Client: My target is a GntR family transcriptional regulator from Actinomycetes: MTDRDFQPYRRVSPSRLRDRARSVWAADDPDRPPVVSDLVVAEEVPPPRVAEALGLDADALALVRRRVYLVEERPIQLAWTYYPAELVRESAIAEPETGPGGAYARLAELGSAPVRFREELRSRMPSHEEREVLRLGQAVPVIHVTRTAYQADDAAVEVNEMVLDAAAYVLEYHF

My starting binder is a nanobody: DVQLQASGGGSVQAGGSLRLSCVASQNISDFDSIGWYRQVPGSQRERVALIYDDKKKYAGSVEGRFTISRDNAKNSIYLQMNNLKPEDSAVYYCRAYGFRDYWGQGTQVTVSS

The two are predicted to dock like this:
């Protein structure tokens, strides 16, 4: 499959879809579900910006789920999802399979269901590693998305760092 | 895939100085953060000094005595350690955090009274 034939993958803002989606979720791309590759689940001292976002002390551990998403065998996203390690260590979030309903269902079982999200988006050129892993062509930029999930008392419970192949995505927002 | 080579450890008397070096096999400007940790036997690794977003952060116990720096052309970071104390004795590790979490093998620093 050539780059000419790849239709951009549509990413729709989850906050608007959660509240008022009358267009079906099928308007995303249900025929091309992403495949997870290179999954690593580990406890690590996170980058300072992630520690700050989660309200962690500088040396505190986060549980990270790091992976590559592929659509039609094309790597389109790198993702690091961080949780306070103390919160999730004994849950299925710390396992390769998170179980029915995924990580948010596990967070809800822990009393930490996300209720609010914030996304910060930034365009930049990729690092050498990002270019290799995403198999990026010459001069293709990335979109770096940081999504923070907050539970009801406004404590952050998840930071998702995503690096998107800008040539492979359409980012769609409904207001 | 990324290799980090730490060096410059050794034995010194209290009040002395050492300079640690860490050479990366790839461009260090690509990492989200890069810096130094230390560990004494039986304890967890603790952060000593870190560079991220062009800012420097230090552990409170070393601030004013240790200086982290980098040389992008040599893919290297350094830790200048002045006025060393016996409690600074540890294995010092360099760490780079990018797509993956990378650690060097460590270099021993021993400070005698």
């Amino acid at each position: 499959m050539t780059d000419r034939d790849f239709q951009p993958y549509r990413r729709v803002s989850p906050s608007r879809l959660r509240d008022r989606a009358r267009s079906v979720w099928a308007a995303d791309d249900p025929d091309r579900p992403p495949v997870v590759s290179d999954l690593v689940v580990a406890e690590e001292v996170p980058p300072p910006r992630v520690a700050e976002a989660l309200g962690l002390d500088a040396d505190a551990l986060a549980l990270v789920r790091r992976r590559v998403y592929l659509v039609e065998e094309r790597p389109i996203q790198l993702a690091w999802t961080y949780y306070p390690a103390e919160l999730v260590r004994e849950s299925a979030i710390a396992e390769p399979e998170t179980g029915p309903g995924g990580a948010y269902a596990r967070l809800a079982e822990l009393g930490s269901a996300p209720v609010r999200f914030r996304e910060e988006l930034r365009s930049r050129m990729p690092s050498h590693e990002e270019r290799e892993v995403l198999r990026l062509g010459q001069a293709v930029p990335v979109i770096h998305v940081t999504r923070t999930a907050y539970q009801a008392d406004d404590a952050a419970v998840e930071v998702n760092e995503m690096v998107l192949d800008a040539a492979a995505y359409v980012l769609e927002y409904h207001f | 895939d990324v290799q980090l080579q730490a060096s410059g450890g050794g034995s010194v008397q209290a009040g002395g100085s050492l300079r640690l070096s860490c050479v990366a096999s790839q461009n260090i400007s690509d990492f989200d953060s890069i810096g130094w940790y230390r560990q004494v036997p039986g304890s967890q690794r603790e952060r000593v000094a870190l560079i991220y977003d062009d800012k420097k952060k230090y552990a409170g116990s070393v601030e004013g005595r240790f200086t982290i720096s980098r040389d992008n052309a040599k893919n290297s970071i350094y830790l200048q350690m002045n006025n060393l104390k016996p409690e600074d004795s540890a294995v010092y590790y360099c760490r780079a955090y990018g797509f993956r979490d990378y650690w060097g093998q460590g270099t021993q620093v021993t400070v005698s009274s």

Where does it sit?

Consultant: Against the target's Glu44 to Arg49 stretch, strands carrying Arg66, Leu78 and Trp80, and the Ser127 to Val133 region, mostly an acidic helix. Numbering is sequential along each chain, with no antibody scheme. All structures and outcomes here are computed, so real binding may differ.

Client: Binder Phe31 grazes target Glu129, and binder Tyr102 hydrogen-bonds to it. Can I order phenylalanine 31 to leucine with tyrosine 102 to tryptophan without losing binding?

Consultant: No, predicted binding drops sharply. No reliable pose emerges, so contacts cannot explain it, though tryptophan lacks tyrosine's hydroxyl.

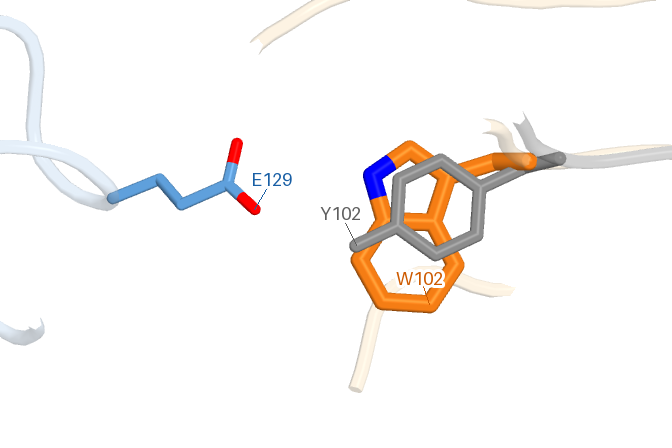
Tyrosine 102 to tryptophan beside target Glu129, with the old side chain gray, the new orange and the target blue. The close-ups each come from a single predicted structure, whose polar contacts are dashed; a bond that most other predictions lack is treated as absent in the text.

Client: Should I prioritize glycine 98 to histidine? That CDR3 glycine just brushes target Trp80 and Glu129.

Consultant: Not on this design; modelled binding falls steeply, with no convincing placement. This arrangement may not accommodate a ring there.

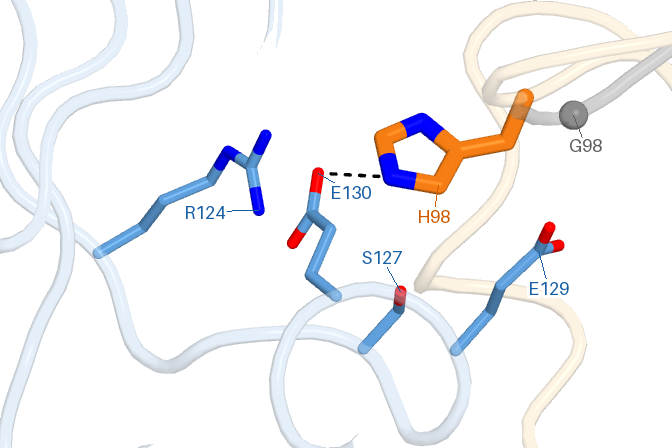
Glycine 98 to histidine near target Arg124, Ser127, Glu129 and Glu130.

Client: In CDR2, Tyr52 rests on target Pro48 and hydrogen-bonds to target Glu52, while Asp53 has no steady partner. Could tyrosine 52 to valine with aspartate 53 to glutamate weaken the interaction?

Consultant: Unlikely; it is predicted to be much stronger, making this the best design so far. The binder shifts, setting its Val52 and Leu50 on target Val45 and its Glu53 on target Pro47 and Pro48. Binder Arg95 gains a salt bridge to target Glu44, and binder Lys57 bonds to target Ala58's backbone, while binder Asp32 loses its bridge to target Arg49. The new seating probably explains the gain, but neither change can take sole credit.

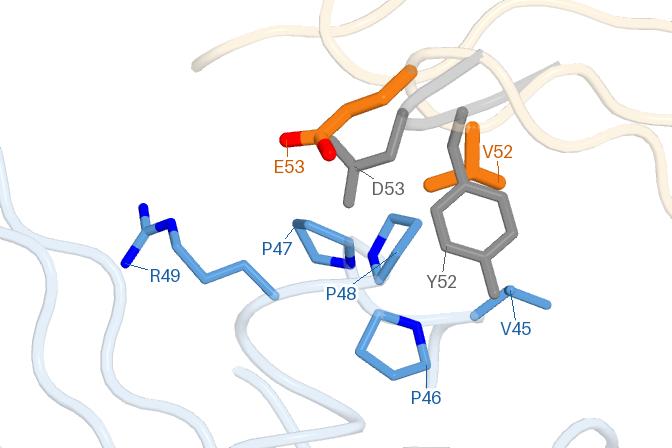
Tyrosine 52 to valine and aspartate 53 to glutamate by target Val45 to Arg49, with the old binder laid onto the new pose.

Client: Binder Tyr97 now lies against target Glu44 and Arg66. Can I safely order tyrosine 97 to glutamine?

Consultant: Yes, binding is expected to improve, so this change carries forward. Gln97 only skims those residues; a slimmer, flexible polar group may suit that charged patch better.

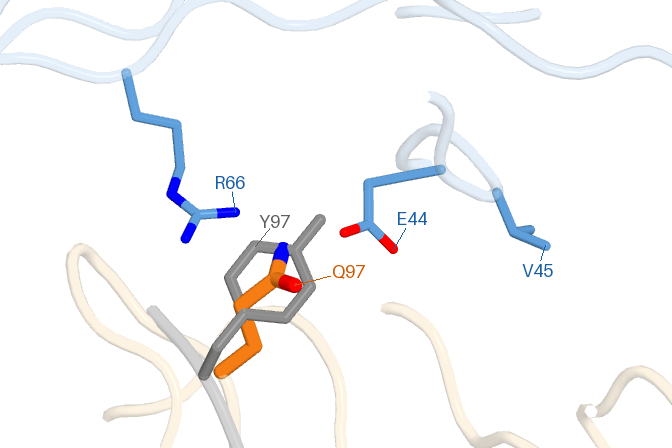
Tyrosine 97 to glutamine near target Glu44, Val45 and Arg66.

Client: Binder Gln26 hydrogen-bonds to target His128, and binder Arg95 pairs with target Glu44 near target Arg66. Should I prioritize glutamine 26 to histidine with arginine 95 to asparagine?

Consultant: No, predicted binding falls far below the best design so far. His26 keeps the hydrogen bond, but Asn95 loses steady contact, making the missing salt bridge the likelier cause.

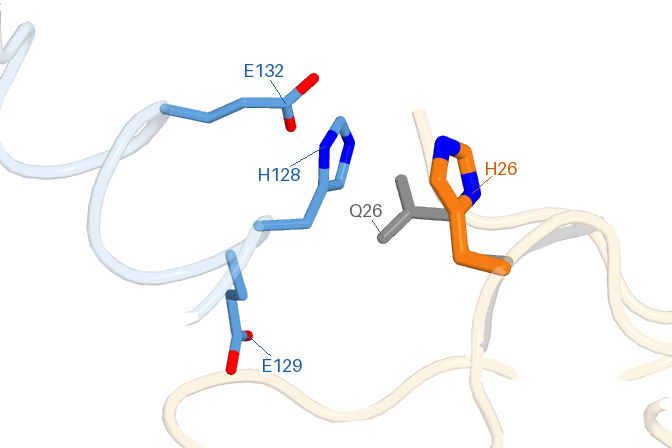
Glutamine 26 to histidine near target His128, Glu129 and Glu132.

Client: Could leucine 50 to phenylalanine, where the binder meets target Val45, weaken things?

Consultant: Yes, considerably, in the prediction. Phe50 still meets Val45, and polar contacts even appear elsewhere, so the contacts don't explain the loss. The ring may be too bulky.

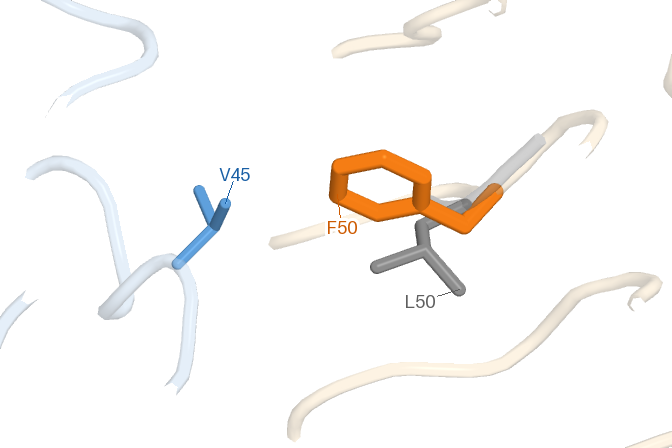
Leucine 50 to phenylalanine beside target Val45.

Client: Binder Asp30 touches target Ser127, and binder Arg95 bridges to target Glu44. Can I order aspartate 30 to leucine with arginine 95 to tryptophan without worry?

Consultant: No, expect a large drop in binding. The variant has no dependable pose. Hydrophobic groups probably suit these polar surroundings poorly, though their effects cannot be separated.

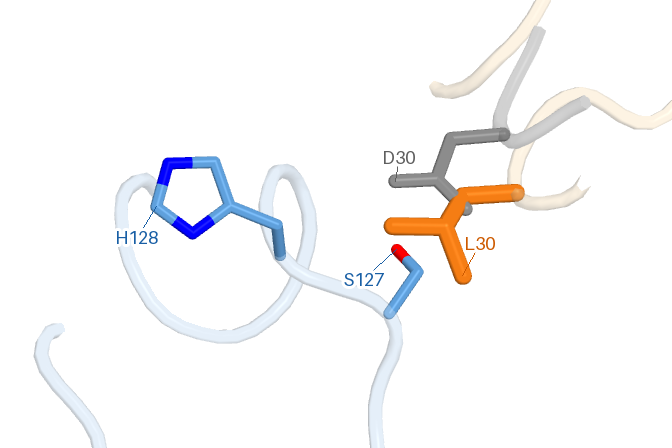
Aspartate 30 to leucine near target Ser127 and His128.

Client: Does arginine 95 to lysine with glycine 98 to tyrosine deserve priority? The arginine holds that same bridge, and the glycine's backbone hydrogen-bonds to target Trp80.

Consultant: Not particularly; computed binding is about unchanged, so neither is kept. Tyr98 retains the backbone bond, leans on target Trp80, Glu129 and Glu130, and hydrogen-bonds to Glu130. However, Lys95 loses the bridge, and binder Tyr102 loses its bond to Glu129. Gains and losses may cancel.

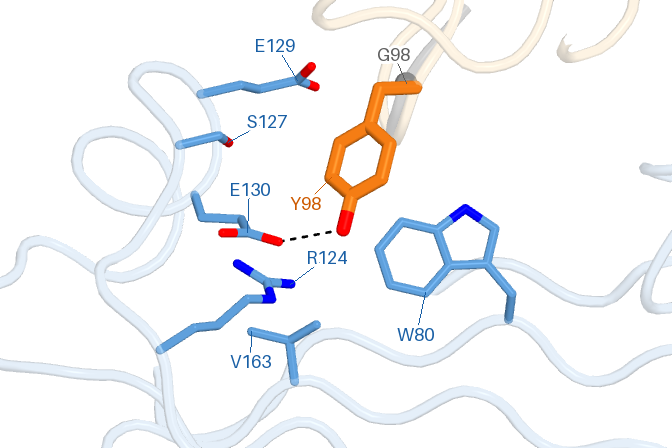
Glycine 98 to tyrosine near target Trp80, Glu129 and Glu130.

Client: Binder Val52 touches target Val45, Pro47 and Pro48. Binder Phe99 nestles among target Arg66, Arg67, Val68, Leu78, Trp80 and Val133. Could valine 52 to isoleucine with phenylalanine 99 to histidine weaken binding?

Consultant: Yes, it is predicted to. Ile52 keeps the same partners. His99 adds a bond to target Arg67's backbone but loses Val133, suggesting that this largely hydrophobic pocket prefers a nonpolar ring.

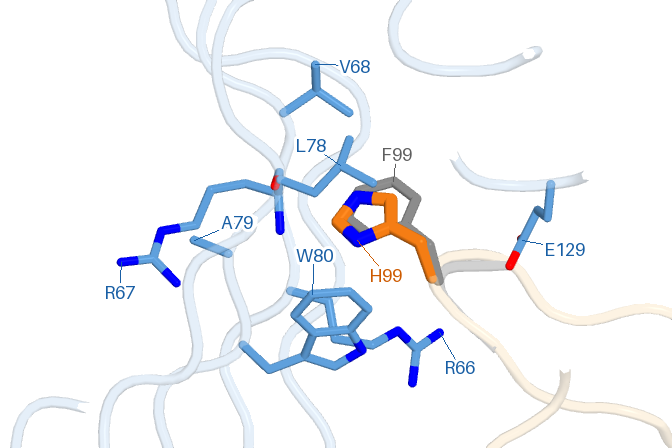
Phenylalanine 99 to histidine among target Arg66, Arg67, Val68, Leu78 and Trp80.

Client: Binder Lys55 rests on target Pro48. Is lysine 55 to aspartate safe to order?

Consultant: Yes, modelled binding holds steady, though the lysine stays. Asp55 also rests on Pro48, so charge seems to matter little here.

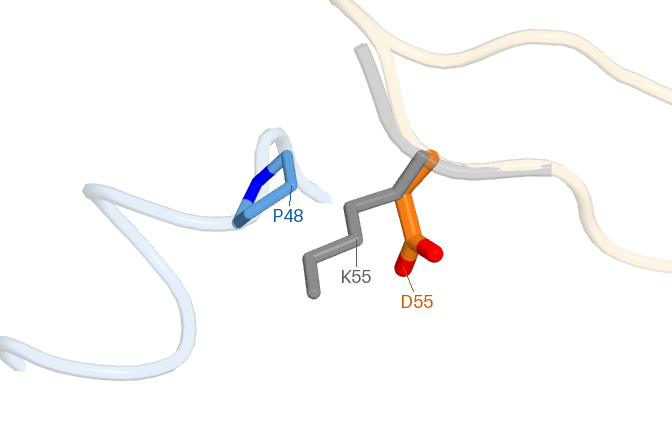
Lysine 55 to aspartate beside target Pro48.

Client: Should I prioritize aspartate 30 to methionine with aspartate 32 to glutamate? The first touches target Ser127; the second grazes target Trp80.

Consultant: No, predicted binding falls. Met30 moves onto target His128 and Glu32 bridges to target Arg49, but the binder's framework Arg47 leaves target Val45. The added salt bridge apparently cannot offset the pair's costs.

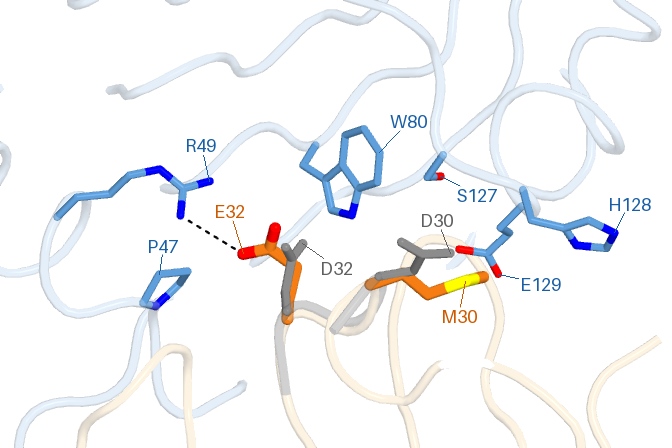
Aspartate 30 to methionine and aspartate 32 to glutamate near target Arg49, Trp80, Ser127 and His128.

Client: Returning to the contact with target Pro48, could lysine 55 to tyrosine weaken the interaction?

Consultant: Yes, weaker binding is expected. Tyr55 settles on target Ala58 instead, while binder Glu53 loses target Pro47 and binder Arg47 loses target Val45. The ring may disturb how this edge sits.

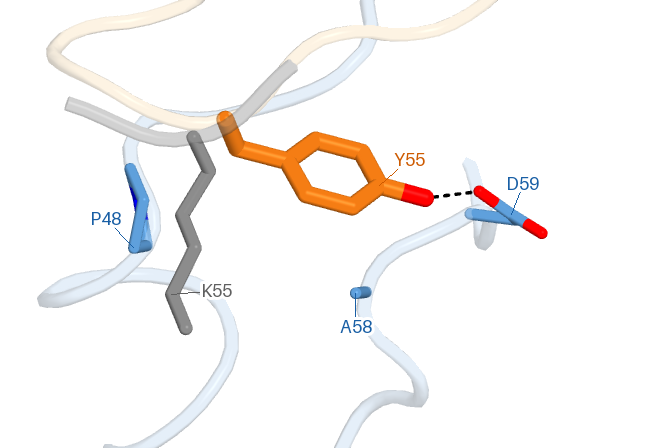
Lysine 55 to tyrosine near target Pro48, Ala58 and Asp59.

Client: Binder Glu53 lies along target Pro47 and Pro48 and bridges to target Arg49. Can I order glutamate 53 to glutamine without losing binding?

Consultant: Yes, predicted binding stays similar, though the change isn't carried forward. Gln53 touches only Pro48, and binder Val52 loses Pro47. That salt bridge appears dispensable.

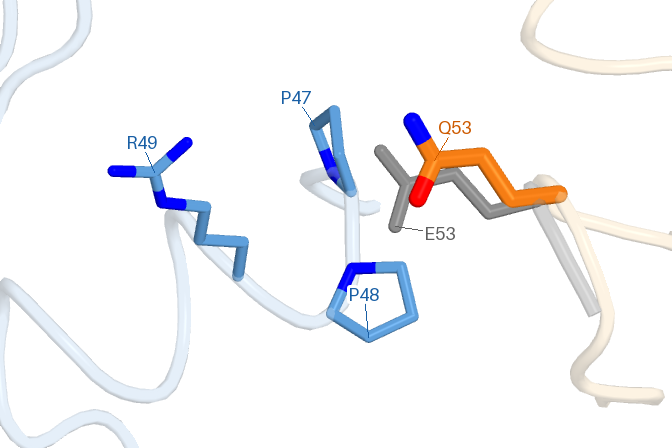
Glutamate 53 to glutamine beside target Pro47, Pro48 and Arg49.

Client: Binder Asp101 forms a salt bridge with target Arg66. Should aspartate 101 to isoleucine be a priority?

Consultant: No, computed binding falls heavily. Ile101 finds no stable partner, and binder Arg47 and Leu50 both come off target Val45. This bridge probably helps seat the wider interface.

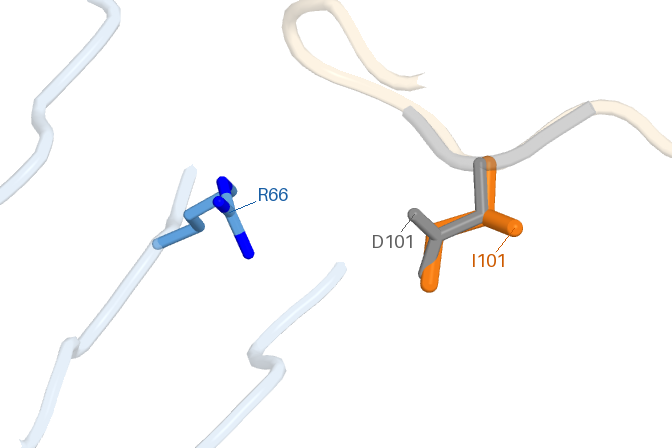
Aspartate 101 to isoleucine near target Arg66.

Client: Binder Asp30 still touches target Ser127, and binder Gly98 bonds through its backbone to target Trp80. Could aspartate 30 to glutamate with glycine 98 to histidine weaken binding?

Consultant: Unlikely; predicted binding strengthens, and this becomes the best design so far. The longer Glu30 keeps Ser127 and hydrogen-bonds to target His128's backbone. His98 keeps the backbone bond, lies against Trp80 and hydrogen-bonds to target Glu130. This histidine fared badly in the starting design, so the shifted pose or the accompanying changes may be what accommodates it.

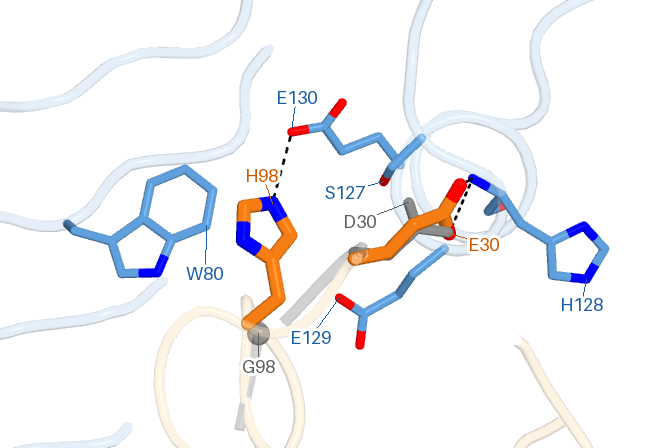
Glycine 98 to histidine and aspartate 30 to glutamate near target Trp80, Ser127, His128 and Glu130.

Client: Binder Gln26 now only brushes target His128. Can I safely order glutamine 26 to threonine?

Consultant: Yes, binding is expected to hold, with no gain to keep. Thr26 makes no lasting contact, suggesting a peripheral position.

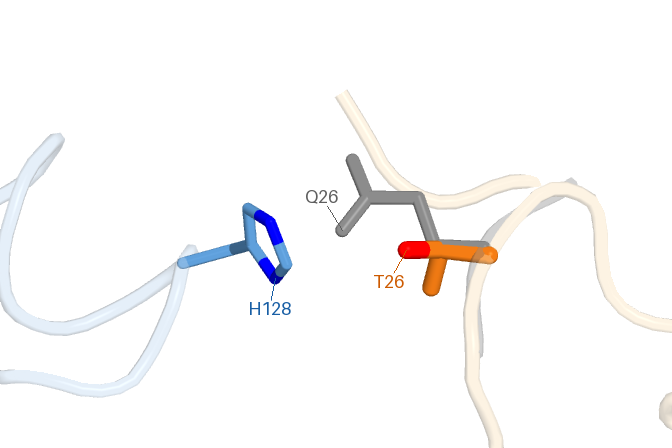
Glutamine 26 to threonine near target His128.

Client: Binder Val52 sits on target Val45, and binder Phe99 fills its pocket, with backbone bonds to target Arg66 and Glu129. Should I prioritize valine 52 to threonine with phenylalanine 99 to valine?

Consultant: No, modelled binding is far weaker. Thr52 hardly reaches Val45, and Val99 loses target Arg66, Arg67 and Val68. An underfilled pocket and a weakened hydrophobic contact could both contribute.

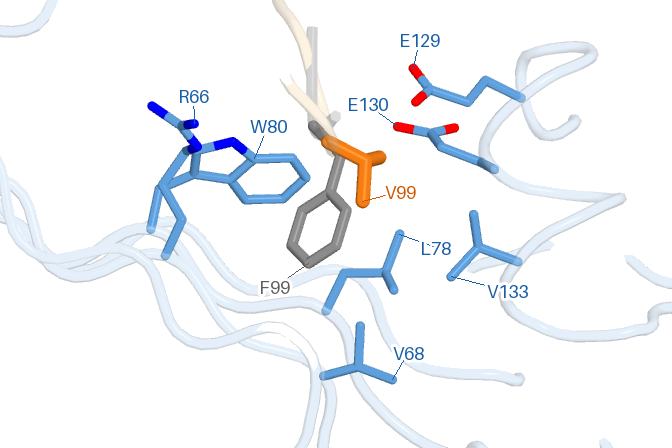
Phenylalanine 99 to valine among target Arg66, Val68, Leu78, Trp80 and Val133.

Client: Which design is best overall?

Consultant: This one: DVQLQASGGGSVQAGGSLRLSCVASQNISEFDSIGWYRQVPGSQRERVALIVEDKKKYAGSVEGRFTISRDNAKNSIYLQMNNLKPEDSAVYYCRAQHFRDYWGQGTQVTVSS

It carries aspartate 30 to glutamate, tyrosine 52 to valine, aspartate 53 to glutamate, tyrosine 97 to glutamine and glycine 98 to histidine. Its predicted binding is far better than the start's, with a confidently modelled interface.

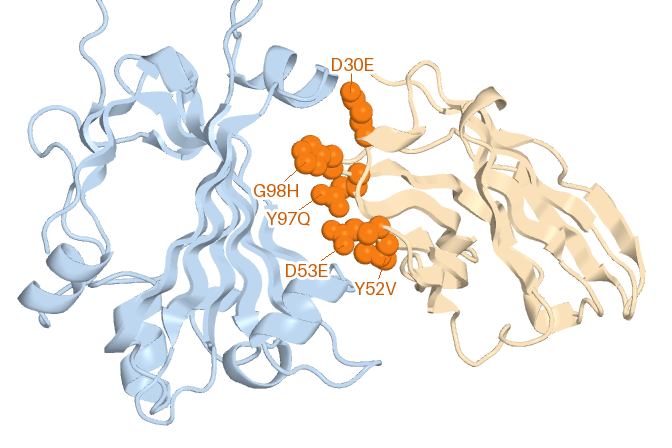
The whole final complex, with the target pale blue, the binder pale orange and side chains that differ from the start as orange spheres.

Client: So what does this target want from a binder?

Consultant: The predictions favor a CDR3 with a nonpolar ring, Phe99, in the pocket around target Leu78 and Trp80, flanked by salt bridges from binder Arg95 to target Glu44 and binder Asp101 to target Arg66. They favor the binder's aliphatic Leu50 and Val52 on target Val45, and glutamine over tyrosine at binder position 97. In that pose, binder Glu30 and His98 together add hydrogen bonds to the target's helix.

Charge seems negotiable at binder positions 53 and 55. Avoid aromatic rings at 50 and 55, stripping the charge from 95 or 101, and small or polar residues at 99, remembering that the evidence for 95 and 99 comes from paired changes.